A nanobody against a planthopper peptidyl-tRNA hydrolase

The target was a peptidyl-tRNA hydrolase from the Delphacidae, or possibly one domain of it. Enzymes of this kind free tRNA from unfinished peptides.

Target sequence: MDYPWIIKQLALAAVGTIVGYAIGKLAKKTLKNNEEKKQDGEQIDCHIALMINSSLKMGKGKVAAQCGHSVVALMKQTRKVSPHLYEACARGACRMQLYAVDSSDDFKRLKVAANQLSLTNYVVADAGRTQIASGSLTVLGVGPASADVIKQIVAGLPTYK

Starting nanobody sequence: QVQLQESGGGLVQAGGSLTLSCAVSGLTLSVLLVGWFRQAPGKEREFVAAILVTLGRTYYTDSVKGRFTISRDNAKNTVFLQMNSLKPEDTAVYYCAAATEFDKDKVGILGFYDYWGQGTQVTVSS

In silico complex, binder last:
């Protein structure tokens, strides 16, 4: 399997769709107004917050993997309890934002707050295969939920760089 | 709607202590910031202290730092203002306020707060 060729073809298809695929996608987008008369990205109140335990000083690749674990777990829960939000996330309409939490006490407070708000949430614990201590709590994922509810959790947190 | 009810005001001698309470009820999920303001006779209402609900970060005006402590009891939706080393110039009506937004540069701005209590009188005698 020649993956670089496939990725090149997808990139060229994206460039080449300015006329061809954009017209086909535009026809589907015109027809999509049948089932969704919405502003781009603004009609769905679907937000996920990922709180990263920056006190662990994880490298970017580790952070990305831990965030991935959190999102998968959130989607498994969301499929059961909020199928419309699950579908929004599956098509990329859910907005995700990463936040930094530099205190273990704040991390625990945020988990408690998410539970008190009955928010779909998941805490990733590291399996000990990296340079941080086994069982360390690395990422708290919250949502999908409305922006107003997510704000209750994330107000005052800086974004993760 | 958010409702705020202050209590704990009264008369106290200079150097004494008093604890104010603010009970927050109604649509409490929307409240991100709870603050205390005060208004002395003939003066404009001024900022005293505020607390960011979820993280518990606190903010104080300079004249009360080290003497006043704001805190919260999450289980009871109650915010407290512990006032120690009270001075006659602390005499005022104390108001609890709540905001549905957070901006660290606006915690002392009256217009930033959406809901207000009725106020409780604190009188500090010489």
């Amino acid at each position: 399997m020649d993956y670089p060729w496939i990725i090149k073809q997808l990139a060229l298809a994206a460039v080449g769709t300015i006329v061809g695929y954009a017209i086909g996608k535009l026809a589907k987008k015109t027809l999509k107004n049948n089932e969704e008369k919405k502003q781009d990205g603004e009609q769905i109140d679907c937000h996920i917050a990922l709180m990263i335990n920056s006190s662990l000083k994880m490298g970017k690749g580790k952070v990305a993997a831990q965030c991935g674990h959190s999102v998968v777990a959130l989607m498994k829960q969301t499929r059961k309890v909020s199928p419309h939000l699950y579908e929004a996330c599956a098509r990329g309409a859910c907005r995700m934002q990463l936040y930094a939490v530099d205190s273990s006490d704040d991390f625990k407070r945020l988990k408690v707050a998410a539970n008190q708000l009955s928010l779909t949430n998941y805490v990733v614990a590291d399996a000990g295969r990296t340079q941080i201590a086994s069982g360390s709590l690395t990422v708290l994922g919250v949502g999908p939920a409305s922006a107003d509810v997510i704000k209750q959790i994330v107000a005052g947190l800086p974004t993760y760089k | 709607q958010v409702q705020l009810q202050e209590s704990g005001g009264g008369l106290v001698q200079a150097g004494g202590s008093l604890t104010l309470s603010c009970a927050v009820s109604g649509l409490t999920l929307s409240v991100l910031l709870v603050g205390w303001f005060r208004q002395a006779p003939g003066k404009e209402r001024e900022f005293v202290a505020a607390i960011l609900v979820t993280l518990g970060r606190t903010y104080y005006t300079d004249s009360v730092k080290g003497r006043f402590t704001i805190s919260r009891d999450n289980a009871k939706n109650t915010v407290f203002l512990q006032m120690n080393s009270l001075k006659p110039e602390d005499t005022a009506v104390y108001y609890c306020a709540a905001a549905t937004e957070f901006d660290k540069d606006k915690v002392g701005i009256l217009g930033f707060y959406d809901y207000w209590g009725q106020g409780t009188q604190v009188t500090v005698s010489s």

Numbering runs sequentially along each chain, so the nanobody's positions follow no antibody scheme. Every structure here was modelled, and every verdict on binding is a prediction drawn from such a model, with nothing measured.

The site comprised two helical stretches of the target, one from D106 to L117 and the other from D148 to I153, along with the loop residues A155, G156 and L157. It offered charged and polar side chains beside hydrophobic surface and accessible backbone.

In the starting binder's CDR1, L29 lay against target L117 and hydrogen-bonded through its backbone to Q152, while L32 rested on target K151, Q152 and A155. In CDR2, L52 met target A155, L55 spread across target D106, L110, G156 and L157, and T54 and R57 hydrogen-bonded to the target backbone at Q152 and G156, respectively. In CDR3, E101 formed a salt bridge with target K151, and F102 covered target A155 and G156. Each step was made on the best design so far, called the parent, and compared with it.

In step 1, the binder bearing S30G in CDR1 was predicted to stick to the target better than the starting design. Serine had only grazed target Q152, and glycine did the same, so the contacts did not explain the gain. Glycine's backbone freedom may have let the loop settle more comfortably. This design became the parent.

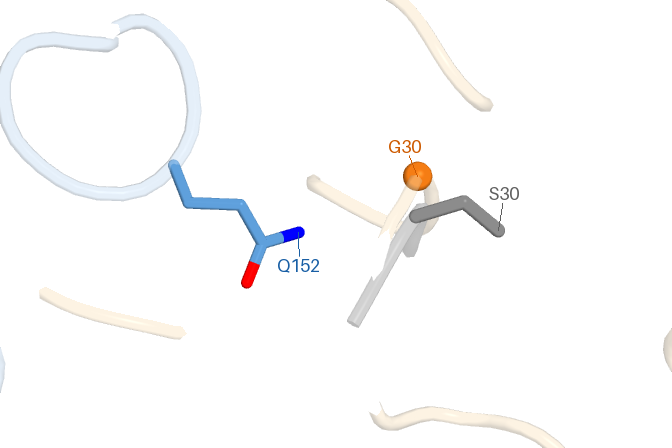
S30G beside target Q152, with the old side chain in gray, the new residue in orange and the target in blue. Here and below, any dashes link polar atoms that lie close in one sampled model; some don't hold up in repeat predictions, and the text doesn't count them.

In step 2, G30R made for an essentially unchanged binder in the model. Where glycine had brushed target Q152, arginine reached D148 and formed a salt bridge. The cost of desolvating and ordering a long charged side chain may have cancelled the benefit. The parent kept G30.

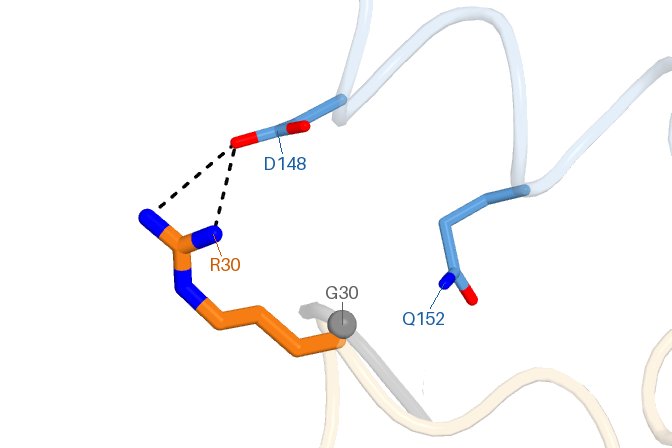
G30R with target D148 and Q152.

Step 3 evaluated L52Q in CDR2, which hurt predicted binding. Leucine had sat against target A155, whereas the glutamine variant could not be placed reliably on the target. An alanine methyl offers an amide no hydrogen-bonding partner, so a nonpolar neighbour probably suited it better. L52 stayed.

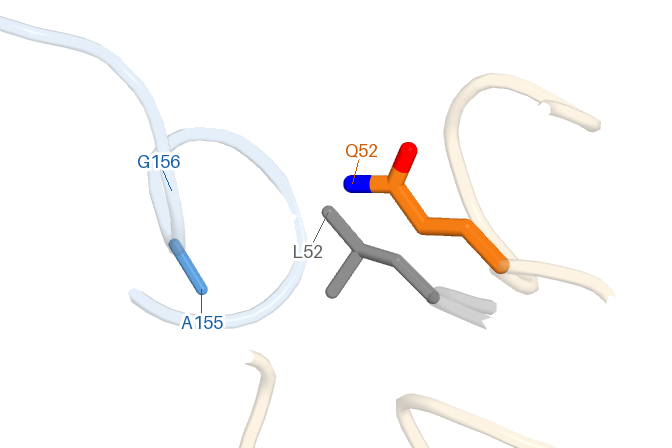
L52Q with target A155 and G156.

In step 4, the binder bearing E101D in CDR3 was expected to hold the target less well than the parent. Aspartate kept the salt bridge to target K151, but the parent's hydrogen bond from the backbone of binder V31 to target Q152 disappeared. Reaching the lysine with an acid one methylene shorter may have pulled CDR1 out of position. E101 was retained.

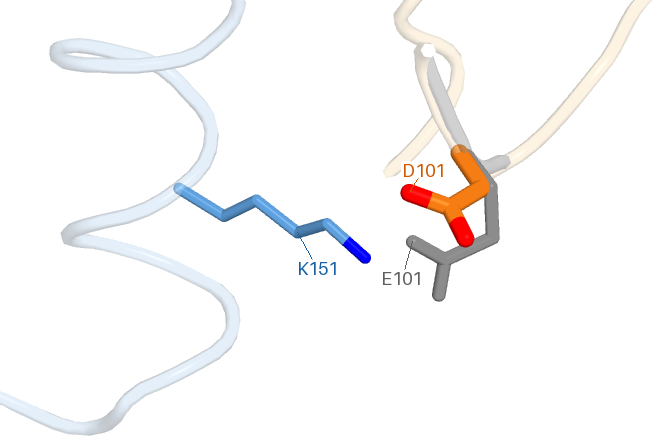
E101D with target K151.

In step 5, V31Q in CDR1 made for a far worse predicted binder. Valine had engaged target Q152 through its backbone, and with glutamine no dependable binding geometry emerged. Since glutamine has the same backbone groups, I suspect the branched, hydrophobic side chain had been shaping the loop. The replacement was dropped.

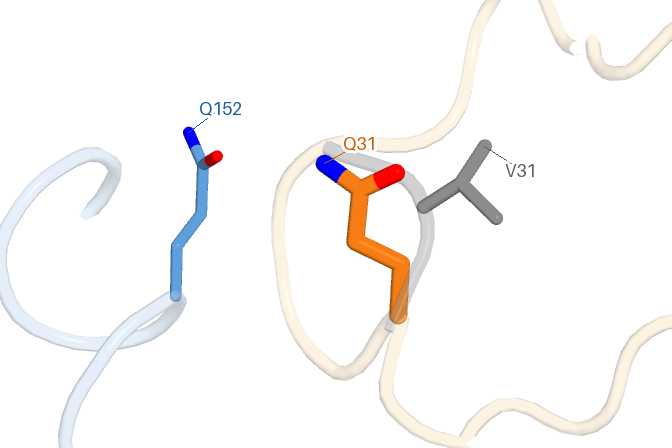
V31Q with target Q152.

Step 6 tested L32R in CDR1, which badly hurt computed binding. Leucine had lain across target K151, Q152 and A155, and the arginine variant had no well-defined placement. A long cation would plausibly be unwelcome beside a lysine and an alanine, on grounds of both size and charge. The parent was unchanged.

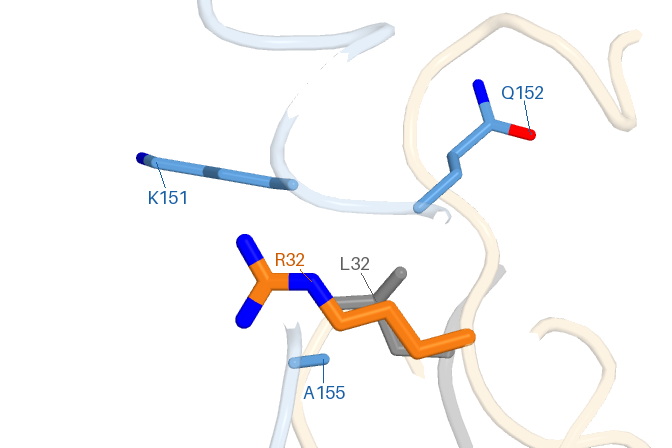
L32R with target K151, Q152 and A155.

In step 7, the binder bearing T100I in CDR3 was predicted to bind more weakly than the parent. Threonine had made glancing contact with target K151, while isoleucine had no lasting contact with the target. So small a difference hardly explained the loss, though the missing hydroxyl or added bulk might have disturbed the loop. T100 stayed.

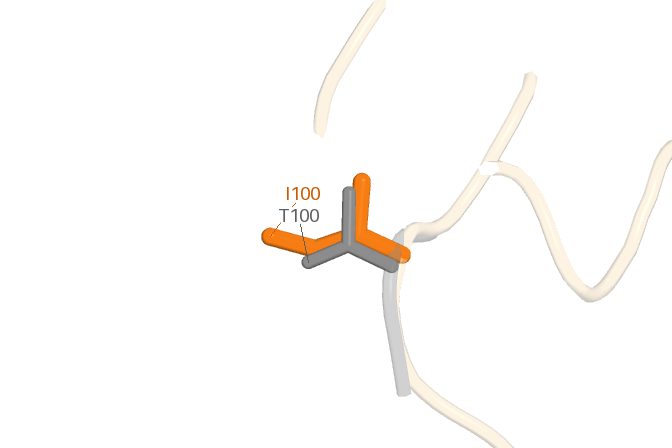
T100I, with no target residue near enough to be drawn.

In step 8, L32V made for a better binder in the model. Valine covered the same target residues as leucine, K151, Q152 and A155, and new contacts appeared around it. The backbone of binder T28 hydrogen-bonded to target Q152, binder V53 came against that same glutamine, and binder T54 met target I153. The shorter side chain seems to have let CDR1 and CDR2 seat more closely. The parent now carried S30G+L32V.

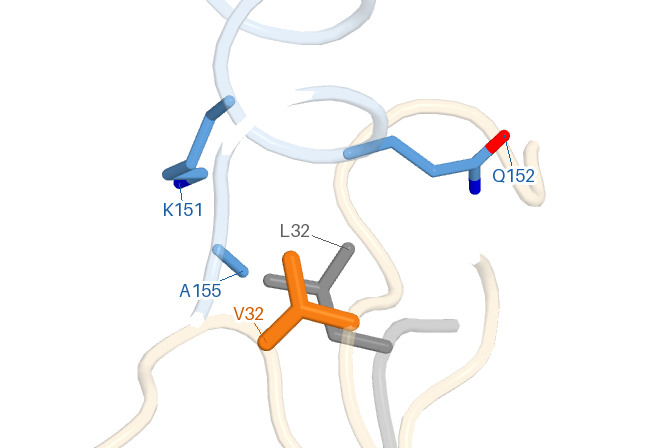
L32V with target K151, Q152 and A155.

Step 9 evaluated T54Q in CDR2, which sharply reduced predicted binding. Threonine had hydrogen-bonded to the backbone of target Q152 and leaned on I153, and with glutamine the model found no convincing arrangement. In this parent, the longer side chain apparently could not make up for those short-range interactions. The replacement was not kept.

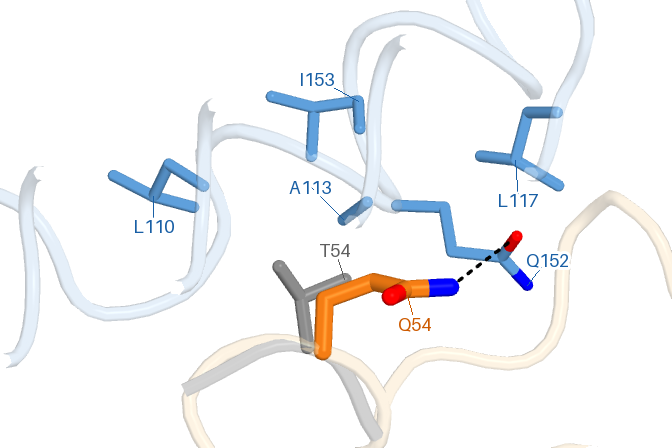
T54Q with target L110, A113, L117, Q152 and I153.

In step 10, the binder bearing V32W was predicted to stick far less well than the parent. Valine's fit against target K151, Q152 and A155 gave way to an uncertain placement of the whole binder. Taken with arginine and leucine, tryptophan suggested that room here was limited and that hydrophobicity alone was not enough. V32 remained.

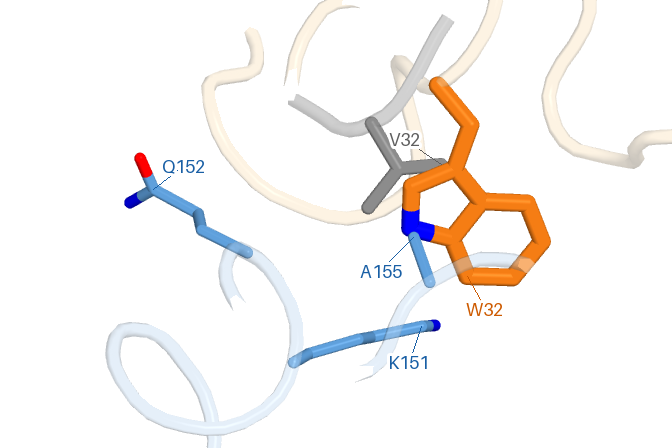
V32W with target K151, Q152 and A155.

In step 11, L55G+T100V, in CDR2 and CDR3, made for a much poorer predicted binder. In the parent, L55 covered target D106, L110, G156 and L157, and the backbone of T100 hydrogen-bonded to target K151. The variant could not be positioned with confidence. Glycine removed a broad nonpolar contact and valine removed a hydroxyl, but the damage could not be assigned to either alone. Neither was carried forward.

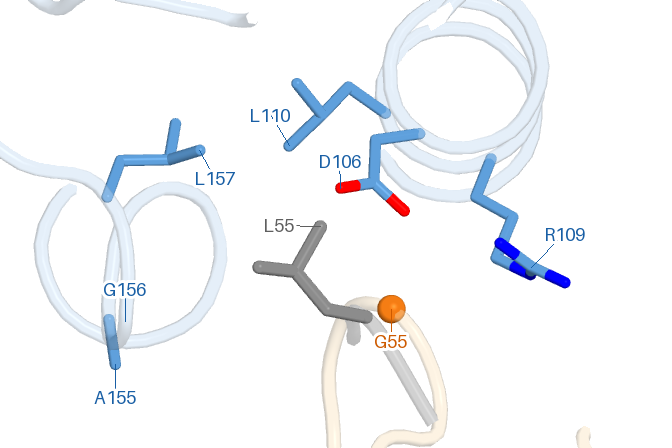
L55G, with the variant laid onto the parent's pose, among target D106, R109, L110, A155, G156 and L157.

Step 12 tested V31P, which greatly weakened modelled binding. Proline has no amide hydrogen to donate, and the backbone hydrogen bond to target Q152 dwindled to a light touch. The neighbouring CDR1 contacts shifted too: T28 lost its bond to target Q152, and V32 came away from target K151 and A155. Binder L29 gained contact with target D148 and Q152, and the backbone of binder G30 bonded to Q152, but these evidently did not compensate. V31 stayed.

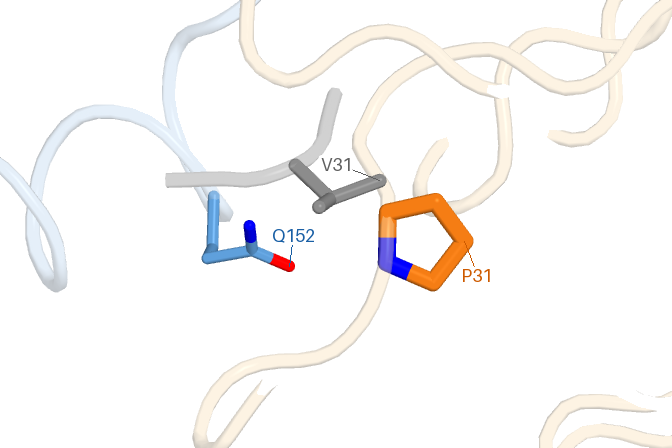
V31P with target Q152.

In step 13, the binder bearing V31I was expected to stick about as well as the parent. The backbone hydrogen bond to target Q152 survived. Isoleucine is beta-branched and hydrophobic like valine, and unlike glutamine or proline it probably supported the same loop shape. With no clear gain, the parent kept valine.

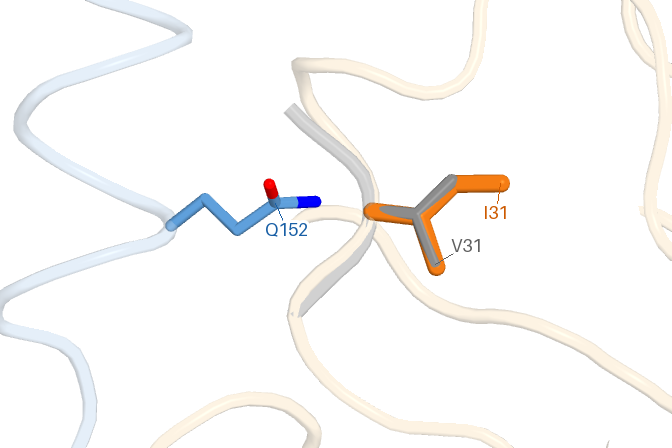
V31I with target Q152.

In step 14, G30R+T54Q made for a better predicted binder. Glycine had only skimmed target D148, K151 and Q152, whereas arginine formed a salt bridge with D148. Binder Q54 gave up threonine's bond to the target backbone but still hydrogen-bonded to Q152, and it lay against A113 and Q152 as well as I153.

The result was instructive because T54Q alone had fared far worse on this same parent, and G30R alone had been neutral on an earlier one. The salt bridge may have steadied an orientation in which the longer glutamine fitted. G30R was never tried alone alongside V32, however, so glutamine's share of the gain remained unknown. Both replacements entered the parent.

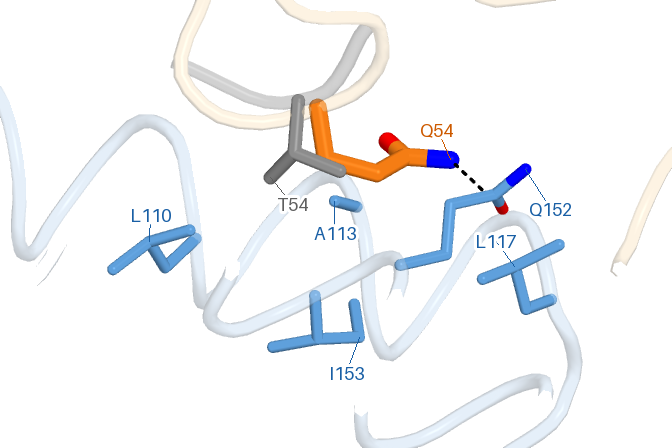
T54Q, from G30R+T54Q, with target L110, A113, L117, Q152 and I153.

Step 15 evaluated V34T in CDR1, which helped predicted binding. Neither valine nor threonine made persistent contact with the target, so the contacts offered no explanation. The two are nearly the same shape, and the new hydroxyl may have acted indirectly on the support of the loops. T34 was carried forward.

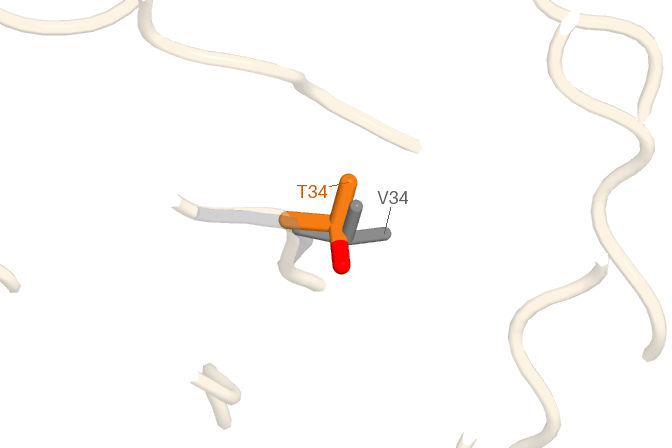
V34T, with no target residue near enough to be drawn.

In step 16, the binder bearing V53Y in CDR2 was predicted to hold the target less well than the parent. Valine had sat against target Q152, which tyrosine scarcely reached. Binder T28 lost its backbone bond to Q152 while binder L29 gained one, and binder R57 lost its bond to the backbone of target G156. The large ring probably unsettled both CDR1 and CDR2. V53 was retained.

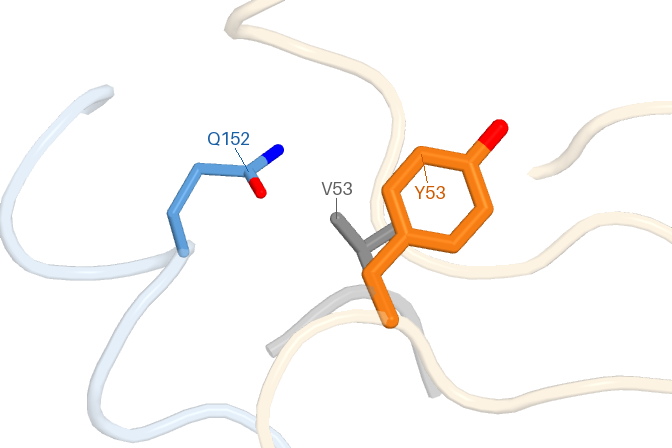
V53Y with target Q152.

The best design overall came from step 15. It differed from the start by S30R+L32V+V34T+T54Q and was predicted to bind far better, with a confidently modelled interface.

Final nanobody sequence: QVQLQESGGGLVQAGGSLTLSCAVSGLTLRVVLTGWFRQAPGKEREFVAAILVQLGRTYYTDSVKGRFTISRDNAKNTVFLQMNSLKPEDTAVYYCAAATEFDKDKVGILGFYDYWGQGTQVTVSS

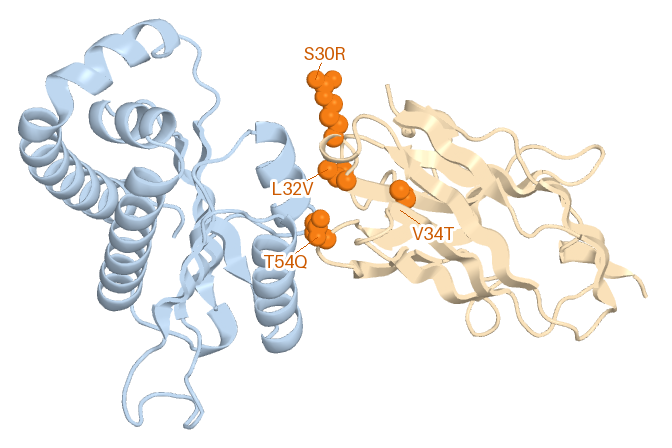
The whole final complex, with the target in pale blue, the binder in pale orange and the side chains that differ from the start as orange spheres.

The predictions favored a binder gathered around target Q152 and the adjoining loop. That glutamine took hydrogen bonds from the backbones of binder T28 and V31 and from Q54, with V32 and V53 lying against it. The preferred binder side chains nearby were aliphatic: valine or isoleucine at 31, compact valines at 32 and 53, and leucine at 52 against target A155. Binder L55 and F102 covered the target loop, and L55 also reached D106 and L110 and bonded through its backbone to R109, though neither position was tested alone.

Around that centre, the favored design paired opposite charges: binder R30 with target D148, binder R57 with target D106, and binder E101, better than the shorter aspartate, with target K151. Threonine was preferred at binder position 100, whose backbone also bonded to K151, and at 34, which had no steady contact with the target. Glutamine at 54 was favored only in the company of R30. The models argued against large side chains at 32 and 53, glutamine at 31 or 52, and proline at 31, where the backbone had a hydrogen bond to make.